A glutamate on an exposed helix sits at the centre of this site on the EthD family reductase from Streptomyces apricus, with a histidine and a tyrosine one turn along and a loop just before the helix begins. The binder is an antibody Fv.

Target sequence: MIKMVMTLKRREGMTHDEFTHYQRNVHRPLLMSIPEAEQYIRRFVVSYPVPVPNCPEPDYDSVVETWFDTMDDLNALLFSENFLKTVDPDHKNFVDLNSFGSIISEEEVVIGADLTG

Starting Fv: VH: EVQLQESGPSLVKPSQTLSLTCSVTGDSVDIGFWSWIRKFPGNKLEYMGYIDFLEDTYYHPSLKSRISITRDTSKNQYYLQLNSVTTEDTATYYCARLGFEYWGQGTSVTVSS VL: DIVLTQSPATLSVTPGDSVSLSCRASQSVESDLHWYQQKSHESPRLLIKYASRLASGIPSRFSGSGSGTDFTLSINSVETEDFGMYFCQQSYSEPTTFGGGTKLEIK

Backbone model:
Amino acid sequence: MIKMVMTLKRREGMTHDEFTHYQRNVHRPLLMSIPEAEQYIRRFVVSYPVPVPNCPEPDYDSVVETWFDTMDDLNALLFSENFLKTVDPDHKNFVDLNSFGSIISEEEVVIGADLTG
Amino acid sequence: EVQLQESGPSLVKPSQTLSLTCSVTGDSVDIGFWSWIRKFPGNKLEYMGYIDFLEDTYYHPSLKSRISITRDTSKNQYYLQLNSVTTEDTATYYCARLGFEYWGQGTSVTVSS
Amino acid sequence: DIVLTQSPATLSVTPGDSVSLSCRASQSVESDLHWYQQKSHESPRLLIKYASRLASGIPSRFSGSGSGTDFTLSINSVETEDFGMYFCQQSYSEPTTFGGGTKLEIK
Repeated sequence: MIKMVMTLKRREGMTHDEFTHYQRNVHRPLLMSIPEAEQYIRRFVVSYPVPVPNCPEPDYDSVVETWFDTMDDLNALLFSENFLKTVDPDHKNFVDLNSFGSIISEEEVVIGADLTG
Repeated sequence: EVQLQESGPSLVKPSQTLSLTCSVTGDSVDIGFWSWIRKFPGNKLEYMGYIDFLEDTYYHPSLKSRISITRDTSKNQYYLQLNSVTTEDTATYYCARLGFEYWGQGTSVTVSS
Repeated sequence: DIVLTQSPATLSVTPGDSVSLSCRASQSVESDLHWYQQKSHESPRLLIKYASRLASGIPSRFSGSGSGTDFTLSINSVETEDFGMYFCQQSYSEPTTFGGGTKLEIK
């Protein structure tokens, strides 16, 4: 099981609400519309910041986690023509690409192995 | 600080087209999402739709056949056009940026013969 | 469309009373539920964002709670400037929708 983690910051001039709206209602449906997304993605989670009293504003507007069975499955999505032609180019419309972060990782579950079933 | 101001006719005859302008200052309409909302007599609020920075639009399904939202970035304005109005379109019309922290003052429009 | 049902439709109180206004969604909106105040001849004013986040400049006597389908706006010790209409709004699913409103009026 391979997990890709992406940290996303809104593009300059966009509000957090507009970023969240775009990601939820424009970008996420675009990703889910390609056959490779259904075929290769096993779990897809978007985390949005919550306000914490007396804490600075978060550095990111969302964190996206995407699980795949194998590295080959991850590559089959990310290098597909549908992803490269339609999904990936959409990131510049709402994401500050200079602040974009990404890792590909394997999880080590230390506590809570039963939470995901 | 973002400010929005609606302008347009206060009276429109049935079957005509209602045209409203939203003038924006303190920010640019060439980014973000710019909405129209109306409040009917009896205090019911209805979200009408938006235009975004890509000129993509979203329209409430009940209005989709009659509504058009456009923008002019050189004037920093965006517009509502509602075709074939009836007395049921009598309302106060507001422009607002998505997130609805910033609203115009509202403009009252009566549809009457 | 996600229907938001506000209750009561009218709430008559004396200044100093504490009140709770209800908003119930026809399906889960998670925490994407927001509250607005509208006084006569004014534009709506954002009070609470994302169920519980107090908007900038809003007095601390206002608070919000809830998630999923059941949400509450609370006003601790109502002041005379608080009378007016209160609306909830969901941003979870298009089209965004508003509740029918609760009128807060002086007894």

All structures and outcomes here are computational predictions, and none has been tested at the bench. Numbering is sequential along each chain, not by an antibody scheme.

That glutamate, target E18, starts out salt-bridged to heavy-chain R97. The heavy chain also covers target H21, Y22, N93 and the loop from R11 to M14, while light-chain K49 and D32 pair with target D17 and R24, respectively. The starting Fv is the current lead until a mutant outperforms it.

The first mutant is heavy-chain F33N, in CDR-H1. The phenylalanine lies against target E18, H21 and Y22, and its backbone hydrogen-bonds to E18. Predicted binding is sharply reduced, and the complex has no reliable pose. Asparagine is probably too small and polar to cover this partly aromatic helix face.

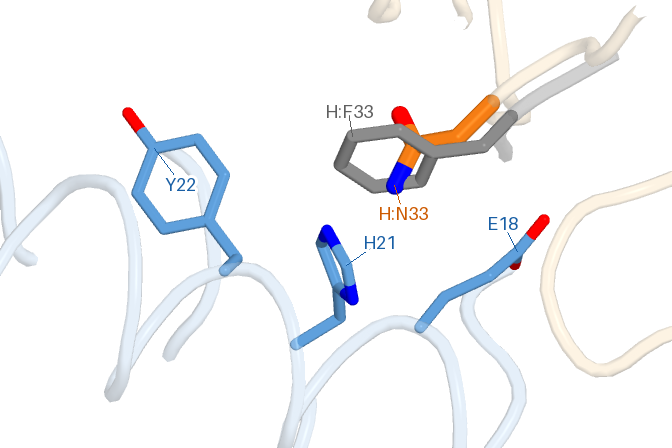
Heavy-chain F33N, with the old side chain in gray, the new one in orange, and target E18, H21 and Y22 in blue. Throughout, dashed lines are the polar contacts of just the one model drawn; the description keeps to bonds found in a majority of the models.

Heavy-chain F33Q replaces the same ring with a longer amide. Predicted affinity is much lower, again without a dependable pose. The extra reach is no remedy, which suggests that the missing ingredient is nonpolar surface.

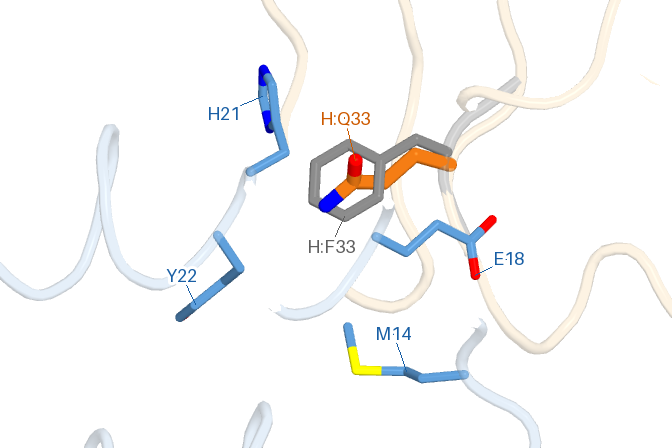
Heavy-chain F33Q with target M14, E18, H21 and Y22.

Next is heavy-chain R97P + light-chain Y92F. In CDR-H3, R97 pairs with target E18 and hydrogen-bonds to the target G13 backbone; in CDR-L3, Y92 grazes target R24. The mutant underperforms badly in silico and cannot be placed with confidence. Proline can make neither of arginine's polar interactions and may distort the loop, though the two edits are not separated here.

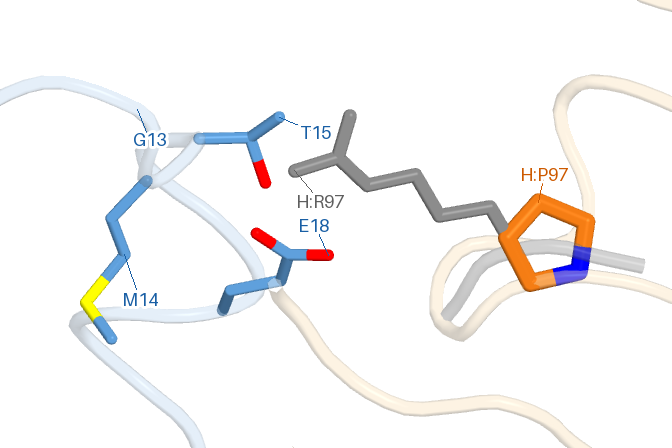
Heavy-chain R97P with target G13, M14, T15 and E18.

Light-chain E30L changes a CDR-L1 glutamate that has no consistent partner on the target. Predicted binding is improved, and this mutant becomes the current lead. The leucine only brushes target R24, but light-chain Y92 now rests against R24 and hydrogen-bonds to it through its backbone, and light-chain Y50 meets target P51. The benefit may be indirect, with removal of an unpaired charge letting the light chain settle closer.

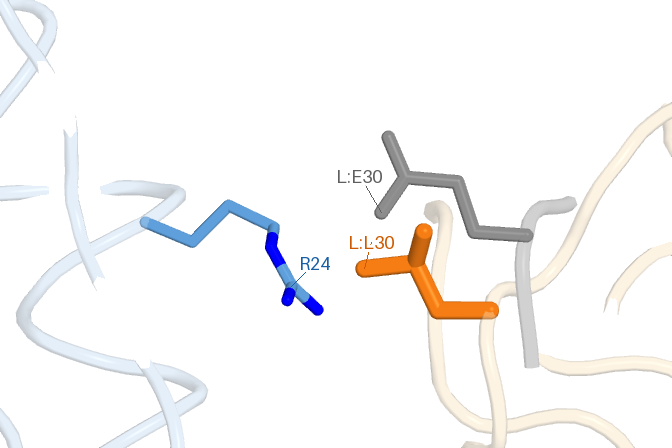
Light-chain E30L beside target R24.

Heavy-chain R97S alters only the arginine that holds target E18 and G13. Predicted affinity falls far below that of the current lead, and no trustworthy pose emerges. Since serine imposes none of proline's backbone constraints, the likely cause is loss of the long, positive side chain itself.

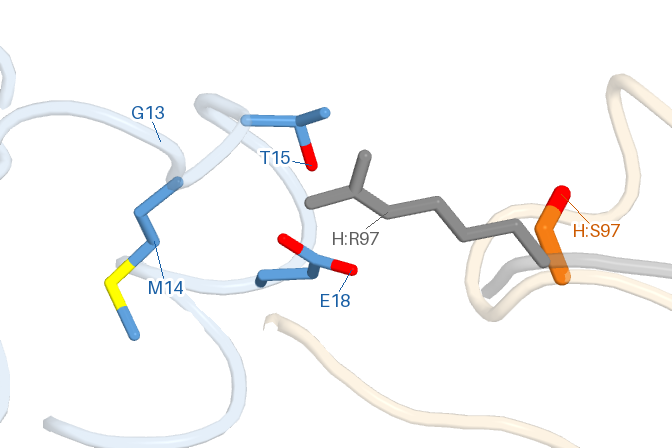
Heavy-chain R97S with target G13, M14, T15 and E18.

In CDR-H2, heavy-chain F53V shrinks a ring nestled among target M14, Y22 and N93. The result is a large reduction in predicted binding. Valine reaches only Y22, and light-chain Y50 parts from target P51. A short, branched side chain apparently cannot span this patch, however hydrophobic it is.

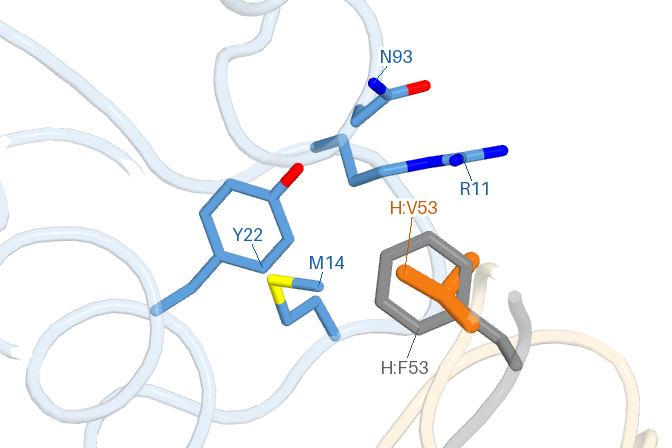
Heavy-chain F53V with target R11, M14, Y22 and N93.

Heavy-chain R97I + light-chain Y50L edits the partner of target E18 together with a CDR-L2 tyrosine that touches target H16 and P51 and hydrogen-bonds to D17. Predicted affinity is much lower. The isoleucine scarcely reaches E18, and the leucine keeps only P51. Both target acids lose a polar partner, which plausibly explains the drop, though each edit's share is unknown.

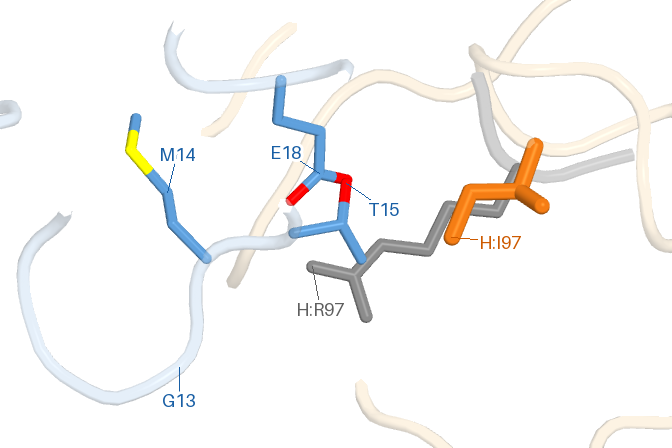
Heavy-chain R97I with target G13, M14, T15 and E18.

Heavy-chain I31Y puts a ring in CDR-H1 where isoleucine leans on target R11 and G13. This mutant underperforms the current lead in silico. Tyrosine keeps G13 but loses R11, and heavy-chain L54 slips off target Y22, so the rigid ring may fit poorly against the target loop.

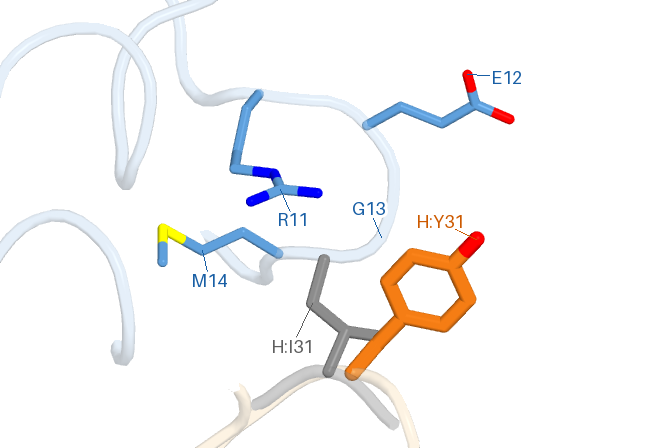
Heavy-chain I31Y with target R11, E12, G13 and M14.

Next door, heavy-chain G32D replaces a glycine in faint contact with target E18. Predicted binding is greatly reduced, leaving the pose uncertain. Repulsion between the new carboxylate and E18 is a reasonable guess.

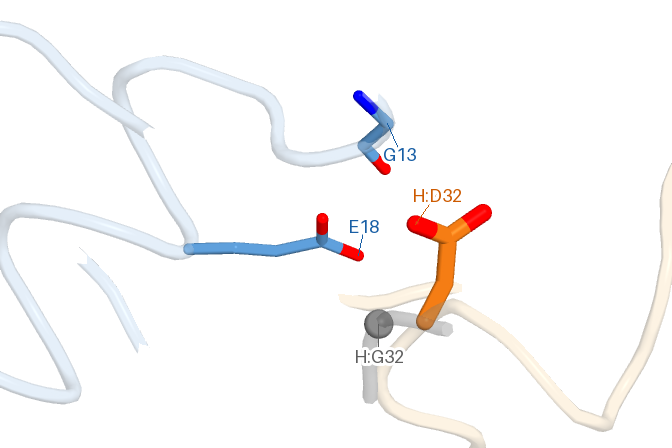
Heavy-chain G32D with target G13 and E18.

Heavy-chain I31Q exchanges the isoleucine beside target R11 and G13 for a flexible amide. Predicted affinity is higher, and the edit joins light-chain E30L in the current lead. Glutamine hydrogen-bonds to R11, which probably suits this exposed, polar loop better than the simple packing offered by isoleucine or tyrosine.

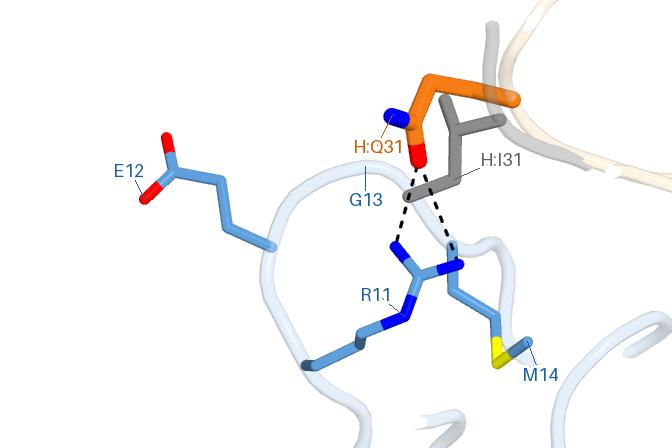
Heavy-chain I31Q with target R11, E12, G13 and M14.

Heavy-chain L54Q + light-chain Y92F changes a CDR-H2 leucine lying against target N93 and the tyrosine on target R24. Predicted binding is essentially unchanged, so neither edit is kept. The glutamine skims target Y22 and N93, and heavy-chain R97 loses its close packing with target E18. Phenylalanine retains both the packing and the backbone hydrogen bond to R24, suggesting that the tyrosine hydroxyl is dispensable.

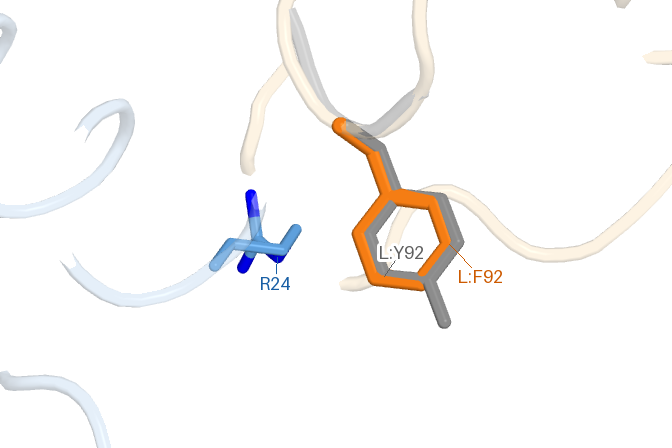
Light-chain Y92F beside target R24.

Heavy-chain F53G + light-chain L30M replaces the ring among target M14, Y22 and N93, along with a leucine that in the current lead touches target Y48. In silico it underperforms by a wide margin. Neither new residue holds a contact. Heavy-chain F33 picks up target M14, but packing is lost between heavy-chain R97 and target E18, and between light-chain Y50 and target P51. Given the valine result, the missing ring is probably much of the cause.

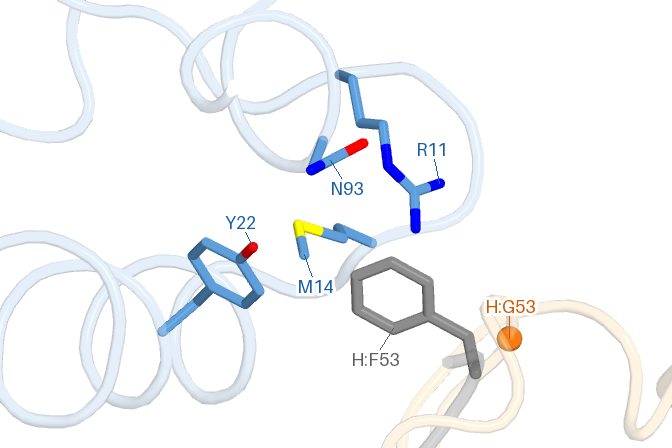
Heavy-chain F53G with target R11, M14, Y22 and N93.

Heavy-chain G32Y + F33M alters neighbours: the glycine lightly touching target G13 and E18, and the ring over target E18, H21 and Y22. Predicted affinity is far lower, with no credible pose to inspect. Crowding by tyrosine, loss of the phenylalanine, or both could be responsible.

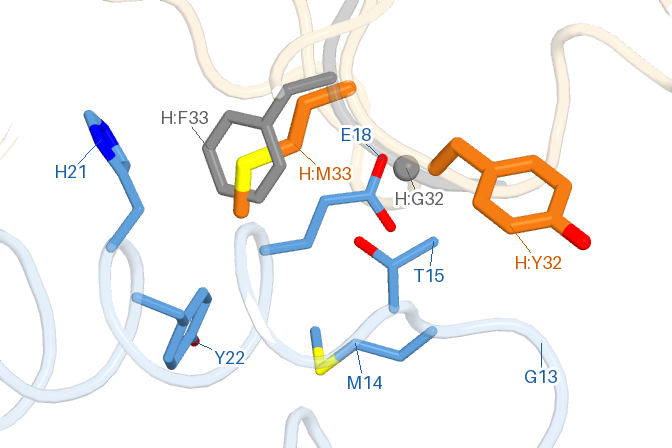
Heavy-chain G32Y + F33M with target G13, M14, T15, E18, H21 and Y22.

Heavy-chain F53Y adds a hydroxyl to the ring that contacts target M14, Y22 and N93. Predicted binding is reduced. The tyrosine hydrogen-bonds to the N93 backbone and touches target R11 and M14, but both it and heavy-chain F33 lose Y22. Light-chain Y50 also shifts its packing from target P51 to D17. Satisfying the hydroxyl seems to move the ring, at a cost in aromatic packing that the new bond does not repay.

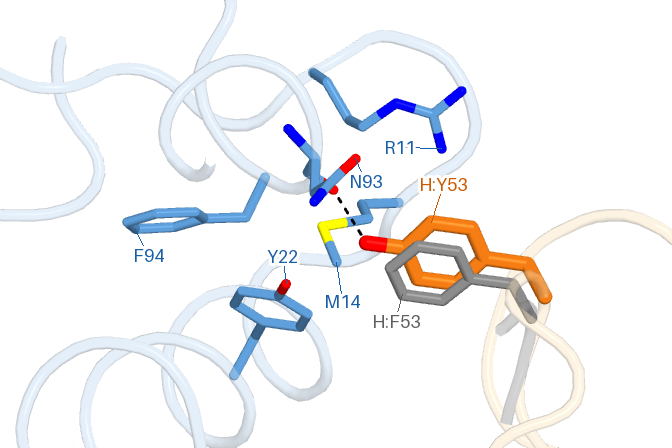
Heavy-chain F53Y with target R11, M14, Y22, N93 and F94.

Heavy-chain L54R + L98M changes the leucine on target N93 and a CDR-H3 leucine against target D17, E18 and H21. The mutant outperforms the current lead in silico, and both edits are carried forward. Arginine lies along target Y22 and V26, methionine keeps E18 and H21 but not D17, and heavy-chain R97 packs less closely on E18 while keeping its salt bridge. The longer, flexible side chains may follow the helix surface better, but neither can be credited alone.

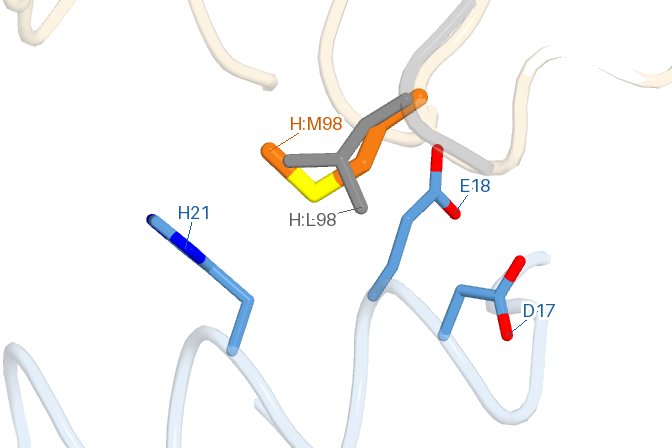
Heavy-chain L98M with target D17, E18 and H21.

Heavy-chain R54Y + light-chain D32K swaps that arginine on target Y22 and V26, and the CDR-L1 aspartate paired with target R24. Predicted binding is severely reduced, and the Fv has no well-defined placement. Lysine facing R24 would turn an attraction into a repulsion, although the tyrosine may contribute too.

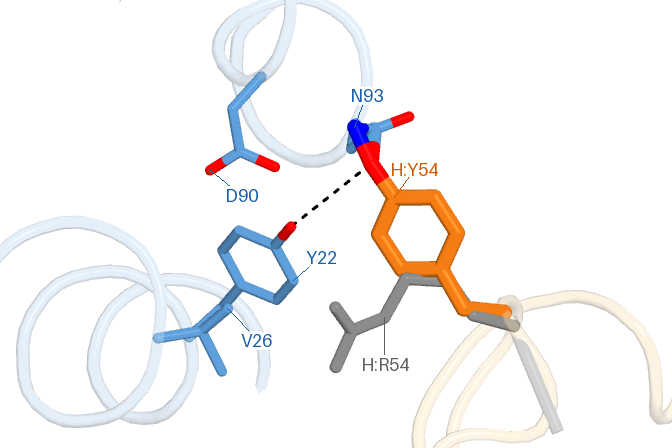
Heavy-chain R54Y with target Y22, V26, D90 and N93.

Heavy-chain F33M + light-chain L30F replaces the ring on target E18, H21 and Y22 and the leucine on target Y48. Predicted affinity is lower. Methionine preserves the ring's contacts, including the backbone hydrogen bond, whereas the new light-chain phenylalanine finds no stable partner. The cost could lie in losing Y48 or in methionine covering the helix less fully.

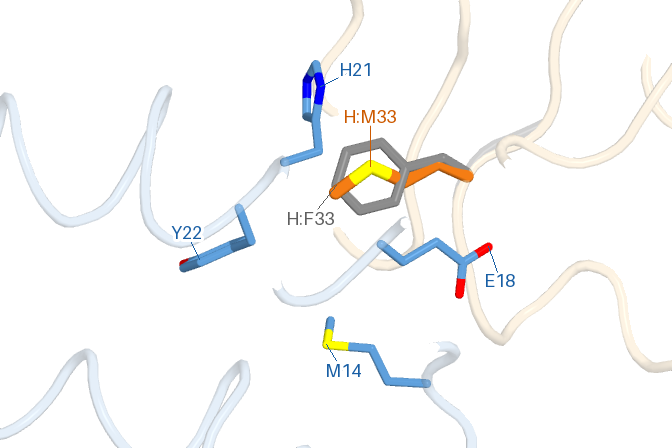
Heavy-chain F33M with target M14, E18, H21 and Y22.

Heavy-chain G32H puts an imidazole at the glycine that just reaches target G13 and E18. Predicted binding is about the same, and the current lead stays. Histidine lies against E18 and hydrogen-bonds to it, but heavy-chain R97 loses its bonds to E18 and G13, and heavy-chain Q31 its bond to target R11. This looks like a trade of one partner for E18 against another, and it suggests that size alone does not exclude a side chain here.

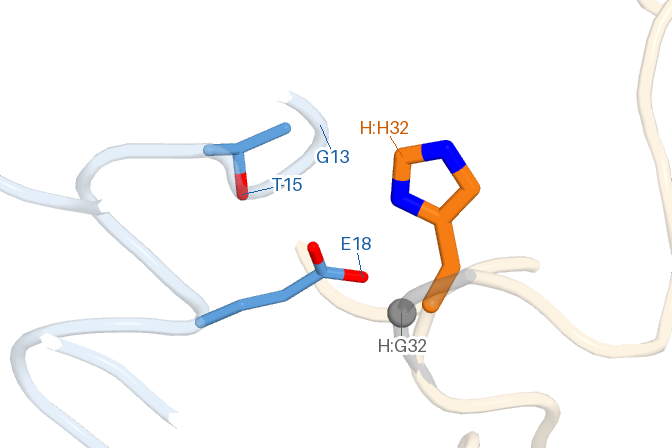
Heavy-chain G32H with target G13, T15 and E18.

The best design overall carries heavy-chain I31Q + L54R + L98M and light-chain E30L. Its interface is confidently modelled, and its predicted affinity is far higher than that of the starting Fv.

Final Fv: VH: EVQLQESGPSLVKPSQTLSLTCSVTGDSVDQGFWSWIRKFPGNKLEYMGYIDFREDTYYHPSLKSRISITRDTSKNQYYLQLNSVTTEDTATYYCARMGFEYWGQGTSVTVSS VL: DIVLTQSPATLSVTPGDSVSLSCRASQSVLSDLHWYQQKSHESPRLLIKYASRLASGIPSRFSGSGSGTDFTLSINSVETEDFGMYFCQQSYSEPTTFGGGTKLEIK

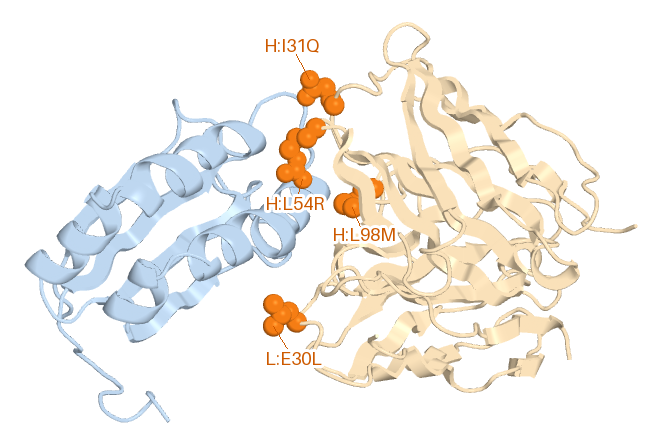
The final complex, with the target in pale blue, the binder in pale orange and the side chains that differ from the start as orange spheres.

The predictions favor a binder that covers the target helix with aromatic rings and gives its charges partners. At the core, that means phenylalanine at heavy-chain 33 over target E18, H21 and Y22, phenylalanine at heavy-chain 53 among target M14, Y22 and N93, and arginine at heavy-chain 97 for target E18 and G13. The best model also keeps heavy-chain Y50 on target H21, light-chain K49 and Y50 on target D17, and light-chain D32 on target R24, though none of these was edited alone.

Around that core, the predictions favor a flexible hydrogen-bonding side chain at heavy-chain 31, leucine over glutamate at light-chain 30, and arginine and methionine together at heavy-chain 54 and 98. Either tyrosine or phenylalanine appears to serve at light-chain 92. They argue against amides at heavy-chain 33, a smaller or hydroxylated side chain at heavy-chain 53, short uncharged residues at heavy-chain 97, an acid beside target E18 and, less certainly, a positive charge facing target R24.